Interviewer: How can a nanobody grip a surface that mixes exposed aromatic rings with charged and polar groups? That is the problem posed by this DUF6891 domain-containing protein from Phycisphaerales.

The target sequence is: MTKDHTTMTTPTTNTTPRSTPRMTPDEVRDAIRAAFRNLRGRGYFCRMNFTCCSTCAWYEVPEGRAGKVVFYHRQDAQHLAEDGCCMLGWSGDGQEICEALREAGLKVEWNGSSDTRIQVASH

The starting nanobody is: QVQLQESGGGLVQAGGSLRLSCAASGIIFSDYILAWYRQTPGKQRERIAIIVNPSRIKYVDSVKGRFTISRDDAKNTMYLQMNSLIPEDTAVYYCNLRPIDSYGPLPFWGRGTQVTVSS

The two are predicted to dock like this:
């Protein structure tokens, strides 16, 4: 076979991708699980699907563990399944938590304030 | 603007009592879960008491039977009654407000009030 395939350079468009390839909701959940395993090794109380809501979650955190906590509750898990993102309840070192989440491949949004929750999502 | 003010801290001898207050403006207290935290230098903040309502209250073991958390939503004020104080209770005490609805109002921390228990 002696015929060459012609390859043409595609004309450059002005469209720039805004994000990395999307993770599925299952991939986001698996990344959260990996980050939570890492944080448990650093002494954090970490739970997925931890109770129904924020009120019950904070009340149910074991005594003595509320200084280092990361969780999402079942209502948050619904947003994860539908939208690929969720808010995390947390206490402790927000920078440390964000680093572990990013190391697991998650997009992390947090304004640096102890008064706000941390959001995770697909890129 | 939301403002939180802790008061009632100070120096007290071991065995004594203090009553801490956390008064808030610019919010509706009934939208929040309330807690007291404390922190000694070089250590992480420890949640010592949490109150959802009068039937749902928890304490860490080190303060059970000595400390009592309460809330008065009509006055937007939370209290911590601290009895039988010991030097290990020396810390900065912070009030903490977390919204009942995770997607509702923001959480808040007080600026802290010092409690010092002398032996």
């Amino acid at each position: 076979m002696t015929k060459d395939h012609t390859t043409m350079t595609t004309p450059t468009t002005n469209t720039t991708p805004r994000s990395t390839p999307r993770m599925t909701p299952d991939e986001v959940r698996d990344a959260i699980r990996a980050a939570f395993r890492n944080l448990r090794g650093r002494g954090y109380f970490c739970r997925m699907n931890f109770t129904c809501c924020s009120t019950c979650a904070w009340y149910e955190v074991p005594e003595g563990r509320a200084g280092k906590v990361v969780f999402y509750h079942r209502q948050d898990a619904q947003h994860l399944a539908e939208d690929g993102c969720c808010m995390l309840g947390w206490s402790g070192d927000g920078q440390e938590i964000c680093e572990a989440l990013r190391e697991a491949g998650l997009k992390v949004e947090w304004n640096g304030s102890s008064d706000t929750r941390i959001q995770v999502a697909s890129h | 603007q939301v403002q939180l003010q802790e008061s009632g801290g100070g120096l007290v001898q071991a065995g004594g009592s203090l009553r801490l207050s956390c008064a808030a403006s610019g919010i509706i207290f009934s939208d929040y879960i309330l807690a007291w935290y404390r922190q000694t230098p070089g250590k992480q903040r420890e949640r010592i008491a949490i109150i959802v309502n009068p039937s749902r209250i928890k304490y860490v073991d080190s303060v059970k039977g000595r400390f009592t958390i309460s809330r008065d939503d009509a006055k937007n004020t939370m209290y911590l009654q601290m009895n039988s104080l010991i030097p290990e209770d020396t810390a900065v005490y912070y009030c903490n407000l977390r919204p009942i609805d995770s997607y509702g109002p923001l959480p808040f921390w007080g600026r802290g009030t010092q409690v010092t228990v002398s032996s």

Designer: It has to cover the rings while giving nearby polar groups suitable partners. Every structure and binding effect here is computed, not measured. Residues are numbered sequentially along each chain, with no antibody scheme.

Interviewer: What happens with the nanobody swaps R56K in CDR2 and I100T and S102A in CDR3?

Designer: They come out far behind in the prediction, with no reliable placement on the target. In the parent sequence, R56 rests on target Y59, I100 grazes S54 and T55, and S102 hydrogen-bonds to H73 and, through its backbone, R117. Alanine lacks serine's hydroxyl, but no single swap can be blamed.

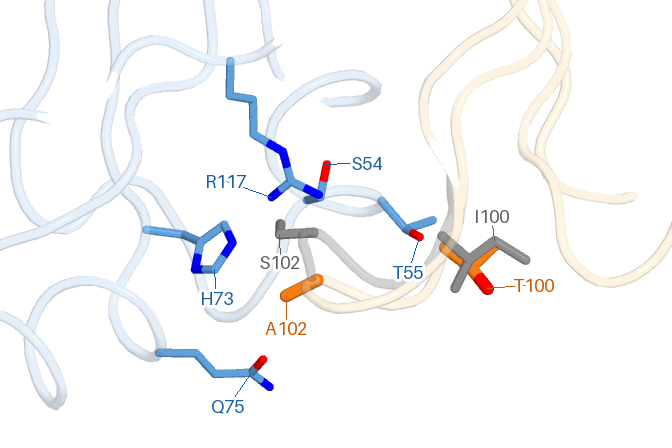
S102A and I100T near target S54, T55, H73 and R117, with old side chains gray, new ones orange and target residues blue. Throughout, dashed lines are the polar contacts of just the one model drawn; only those that persist from model to model count as bonds in the text.

Interviewer: And Y103R, in CDR3?

Designer: It falls far behind, and the pose becomes uncertain. Tyrosine hydrogen-bonds to target D76 and lies against H79 and M87. Arginine could in principle pair with D76, but probably cannot replace the ring.

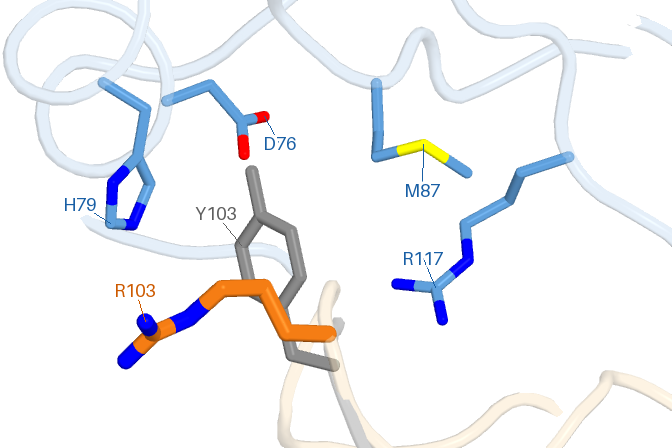
Y103R beside target D76, H79, M87 and R117.

Interviewer: What about Y103N?

Designer: Again the prediction puts it far behind, without a dependable pose. Asparagine can hydrogen-bond but is much shorter. Both replacements suggest that this spot suits an aromatic ring with a polar tip.

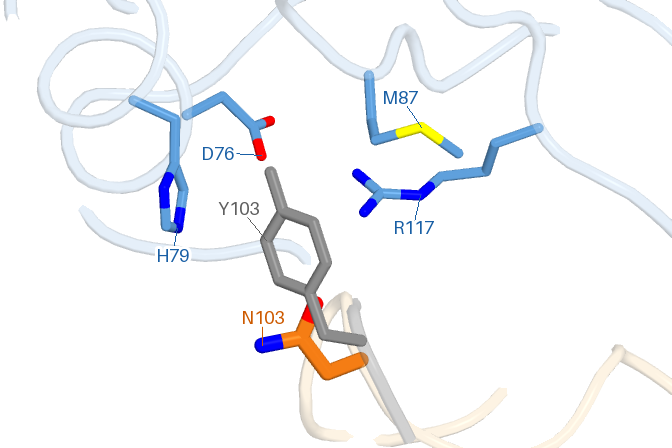
Y103N beside target D76, H79, M87 and R117.

Interviewer: How does a step with I28T, P54D and P105G, one in each CDR, fare?

Designer: It comes out about level, so the parent sequence stays. None of these positions makes lasting contact with the target before or after, which may explain the tolerance.

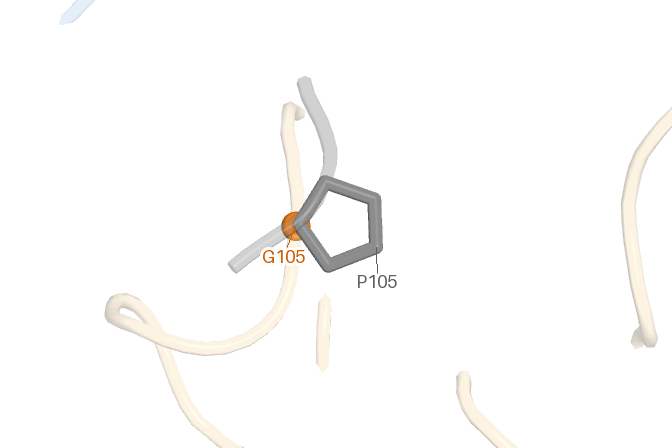
P105G, with no target residue close enough to draw.

Interviewer: And K58L, in CDR2?

Designer: Leucine lands far behind, with no trustworthy pose. The lysine hydrogen-bonds to the backbone of target Y59, leans on Y59 and E63, and forms a salt bridge with E60. Leucine offers a hydrocarbon surface, but neither the charge nor the hydrogen-bond donor.

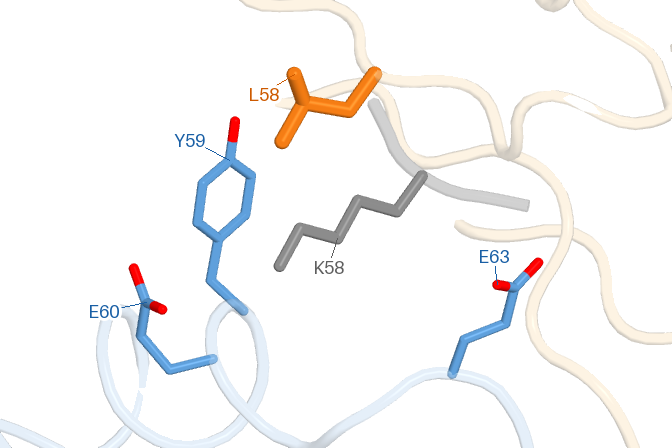
K58L near target Y59, E60 and E63.

Interviewer: What does R98I do in CDR3?

Designer: It comes out far behind, and the binder's placement is unresolved. Arginine lies against target W58. A long side chain with a flat, charged end suits a tryptophan ring, and short, branched isoleucine probably cannot imitate it.

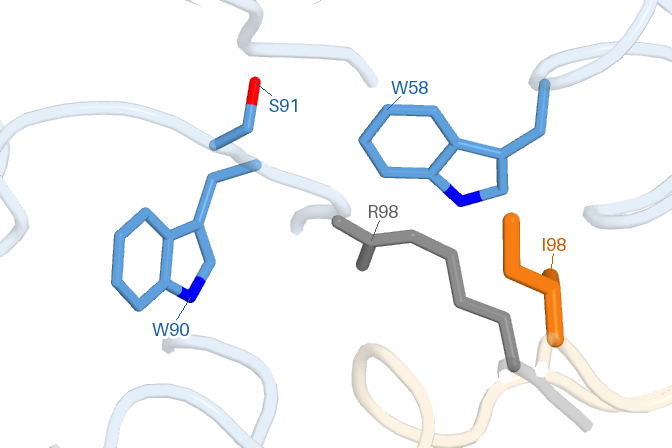
R98I near target W58, W90 and S91.

Interviewer: How about I57V in CDR2, with S102E and F108W in CDR3?

Designer: The prediction places them behind. Positions 57 and 108 only skim target Y59 and D115, before and after. E102 keeps the hydrogen bond to target H73, adds one to S54 and forms a salt bridge with R117. However, it loses the backbone bond to R117 and brings negative charge near D76. Those costs may matter, though the swaps cannot be separated.

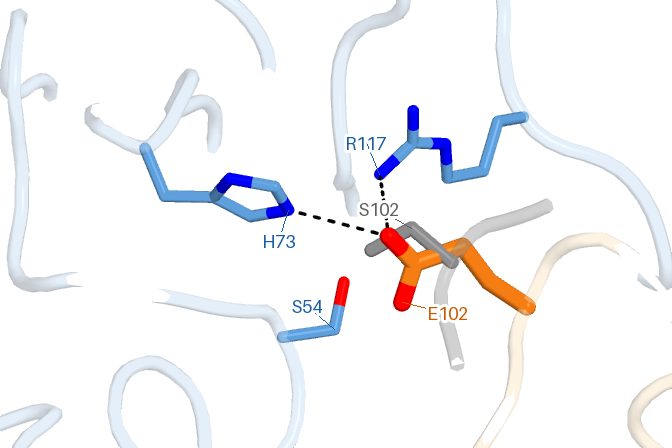
S102E among target S54, H73 and R117.

Interviewer: And L106V, also in CDR3?

Designer: That step ends far behind, lacking a credible pose. Leucine only brushes target D115, so the contacts don't explain so large an effect.

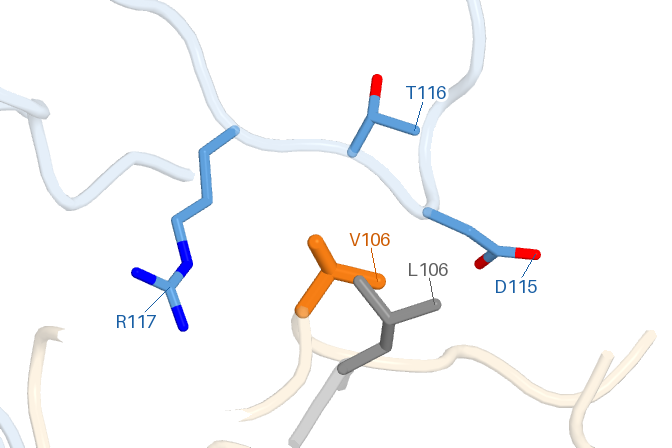
L106V near target D115, T116 and R117.

Interviewer: What about its neighbour, P107S?

Designer: It comes out ahead in the prediction and joins the parent sequence. Proline rests on target D115, whereas serine just grazes S114 and D115. Meanwhile, binder L106 settles against target G89 and W90 and makes a backbone-to-backbone hydrogen bond with D115. Binder Y103 loses contact with H79 and M87, and binder W109 with S114. Removing proline's constraint plausibly lets the loop reseat.

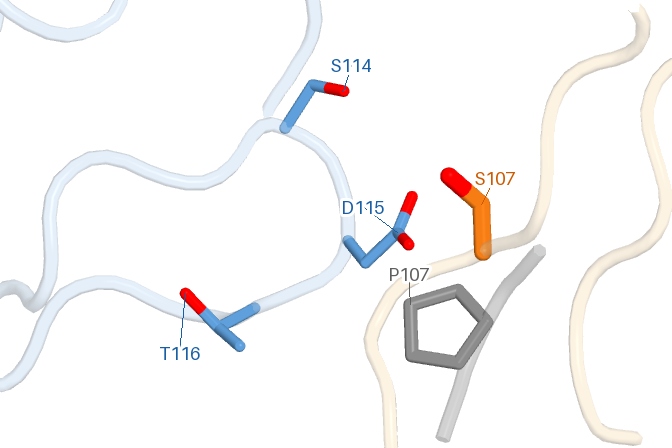
P107S beside target S114, D115 and T116.

Interviewer: What follows from I33L in CDR1, with R56K and K58G?

Designer: The trio trails far behind, and no pose is convincing. In the parent sequence, I33 touches target T55 and W58, while R56 and K58 both meet Y59. Glycine deletes the lysine side chain, a plausible but unproven cause.

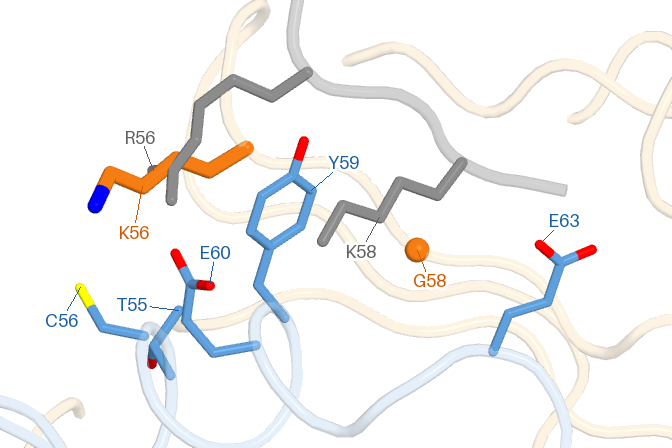
R56K and K58G near target Y59, E60 and E63.

Interviewer: And I33L alone?

Designer: It is roughly even with the parent sequence and is not kept. Leucine, a similar hydrophobe, retains target T55 but loses W58. That points to the CDR2 swaps as the previous step's problem.

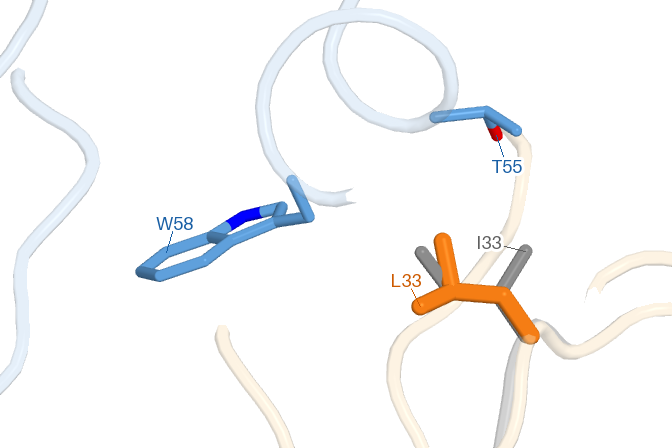
I33L beside target T55 and W58.

Interviewer: How does R98Y do?

Designer: Tyrosine comes out behind. It still lies against target W58, but binder I100 loses a backbone hydrogen bond to T55. Since isoleucine also trails here, arginine's charge or flexible reach probably matters beyond simply covering the ring.

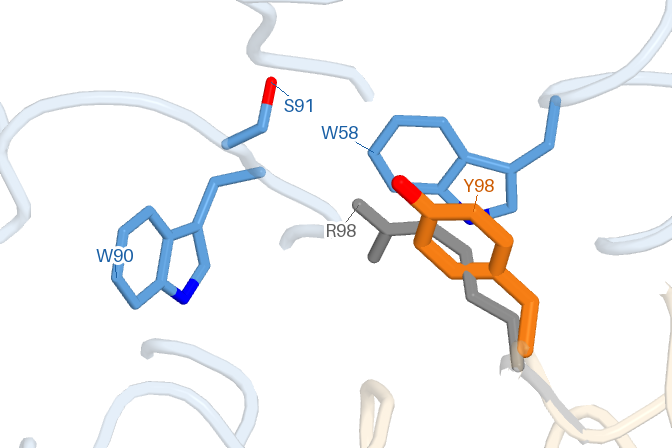
R98Y near target W58, W90 and S91.

Interviewer: And K58L, now that the binder carries S107?

Designer: It is far behind in the prediction, again with an unreliable pose. In this parent sequence, lysine lacks the salt bridge to target E60, yet still bonds to the Y59 backbone and touches Y59 and E63. That hydrogen bond may therefore be what leucine most lacks.

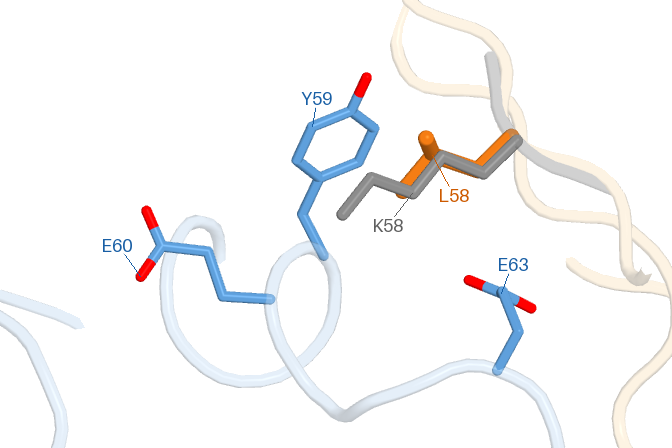
K58L near target Y59, E60 and E63, with the variant laid onto the earlier design's pose.

Interviewer: What about I33L, S102D and L106K together?

Designer: They come out behind. L33 keeps both target contacts. D102 bonds to target S54 and H73, but gives up serine's bonds to Q75 and R117 and sits near the like-charged D76. K106 touches D115 and T116, losing leucine's contacts with G89, W90 and R117 and its backbone bond to D115. Binder S107 now bonds to D115 and binder K58 pairs with E60, apparently without compensating.

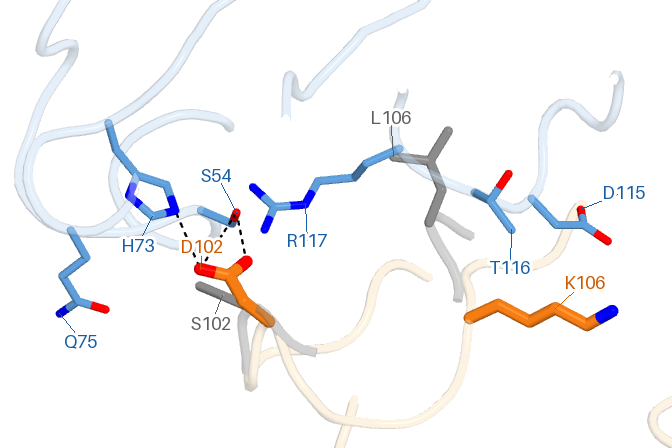
L106K and S102D near target S54, H73, D115 and R117, with the old binder laid onto the new pose.

Interviewer: And I33L and S102D with I100H?

Designer: This combination moves ahead, and all three swaps are kept. L33 still covers target T55 and W58. Where isoleucine offered a backbone bond to T55, H100 both hydrogen-bonds to it and rests against it. D102 bonds to S54 and H73, keeps the backbone bond to R117 and adds a salt bridge there, though D76 remains close. Binder K58 also pairs with E60. The contrast with the previous step suggests that H100 helps, K106 hurts, or both.

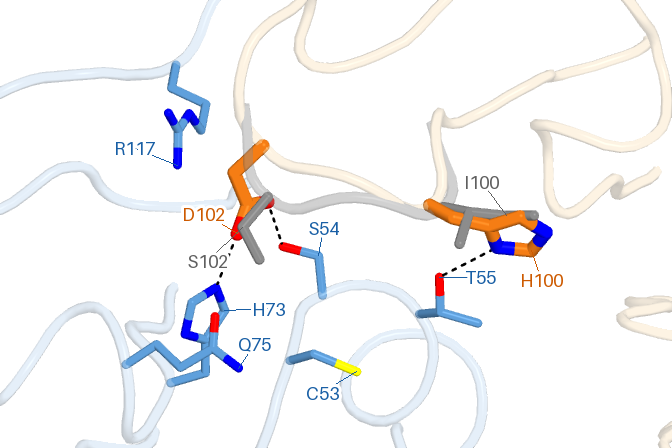
S102D and I100H near target S54, T55, H73 and R117.

Interviewer: What does P105G do by itself?

Designer: It comes out ahead in the prediction and is kept. Proline skims target D115, and glycine makes no lasting contact, so the effect seems indirect. Binder Y103 regains target D76 and H79, and D102 nestles against S54. In exchange, D102 loses its backbone bond to R117, and L106 loses W90 and its bond to D115. A more flexible loop may fit better here, although this swap brought no gain in the earlier grouped step.

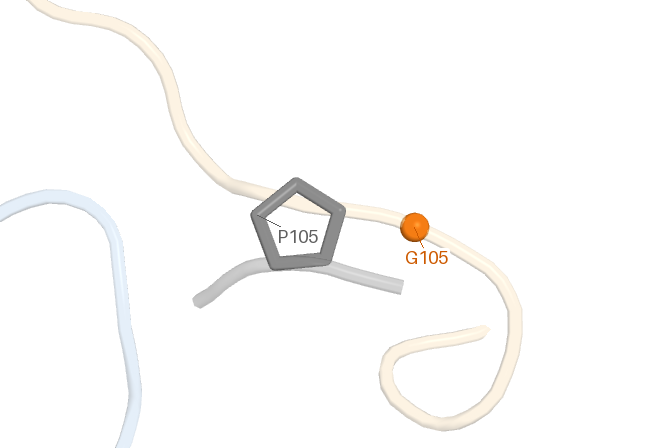
P105G, with the old binder laid onto the new pose and no target residue close enough to draw.

Interviewer: Where does that leave the design?

Designer: The best carries I33L, I100H, S102D, P105G and P107S. It comes out far ahead of the start, with a confidently predicted interface.

Its sequence is: QVQLQESGGGLVQAGGSLRLSCAASGIIFSDYLLAWYRQTPGKQRERIAIIVNPSRIKYVDSVKGRFTISRDDAKNTMYLQMNSLIPEDTAVYYCNLRPHDDYGGLSFWGRGTQVTVSS

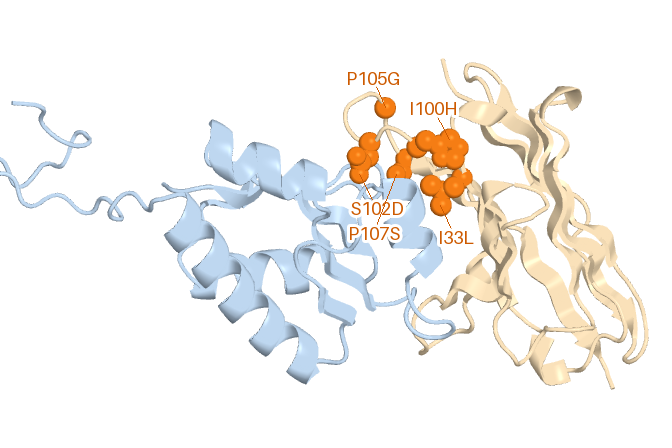
The whole final complex, with the target pale blue, the binder pale orange and side chains that differ from the start as orange spheres.

Interviewer: What does this target want from a binder?

Designer: The predictions favor covering the helix that bears target T55, W58 and Y59 with hydrophobic L33, I50 and V52 and long, basic R56, K58 and R98. Binder R47 adds hydrogen bonds to the target backbone, though it is never varied.

In CDR3, they favor tyrosine at 103 for target D76, H79 and M87, and glycine at 105 and serine at 107 over prolines. Histidine at 100, facing T55, and aspartate at 102, facing S54, H73 and R117, are supported only as part of a group.

They disfavor leucine at 58, isoleucine or tyrosine at 98, arginine or asparagine at 103, and valine in place of leucine at 106.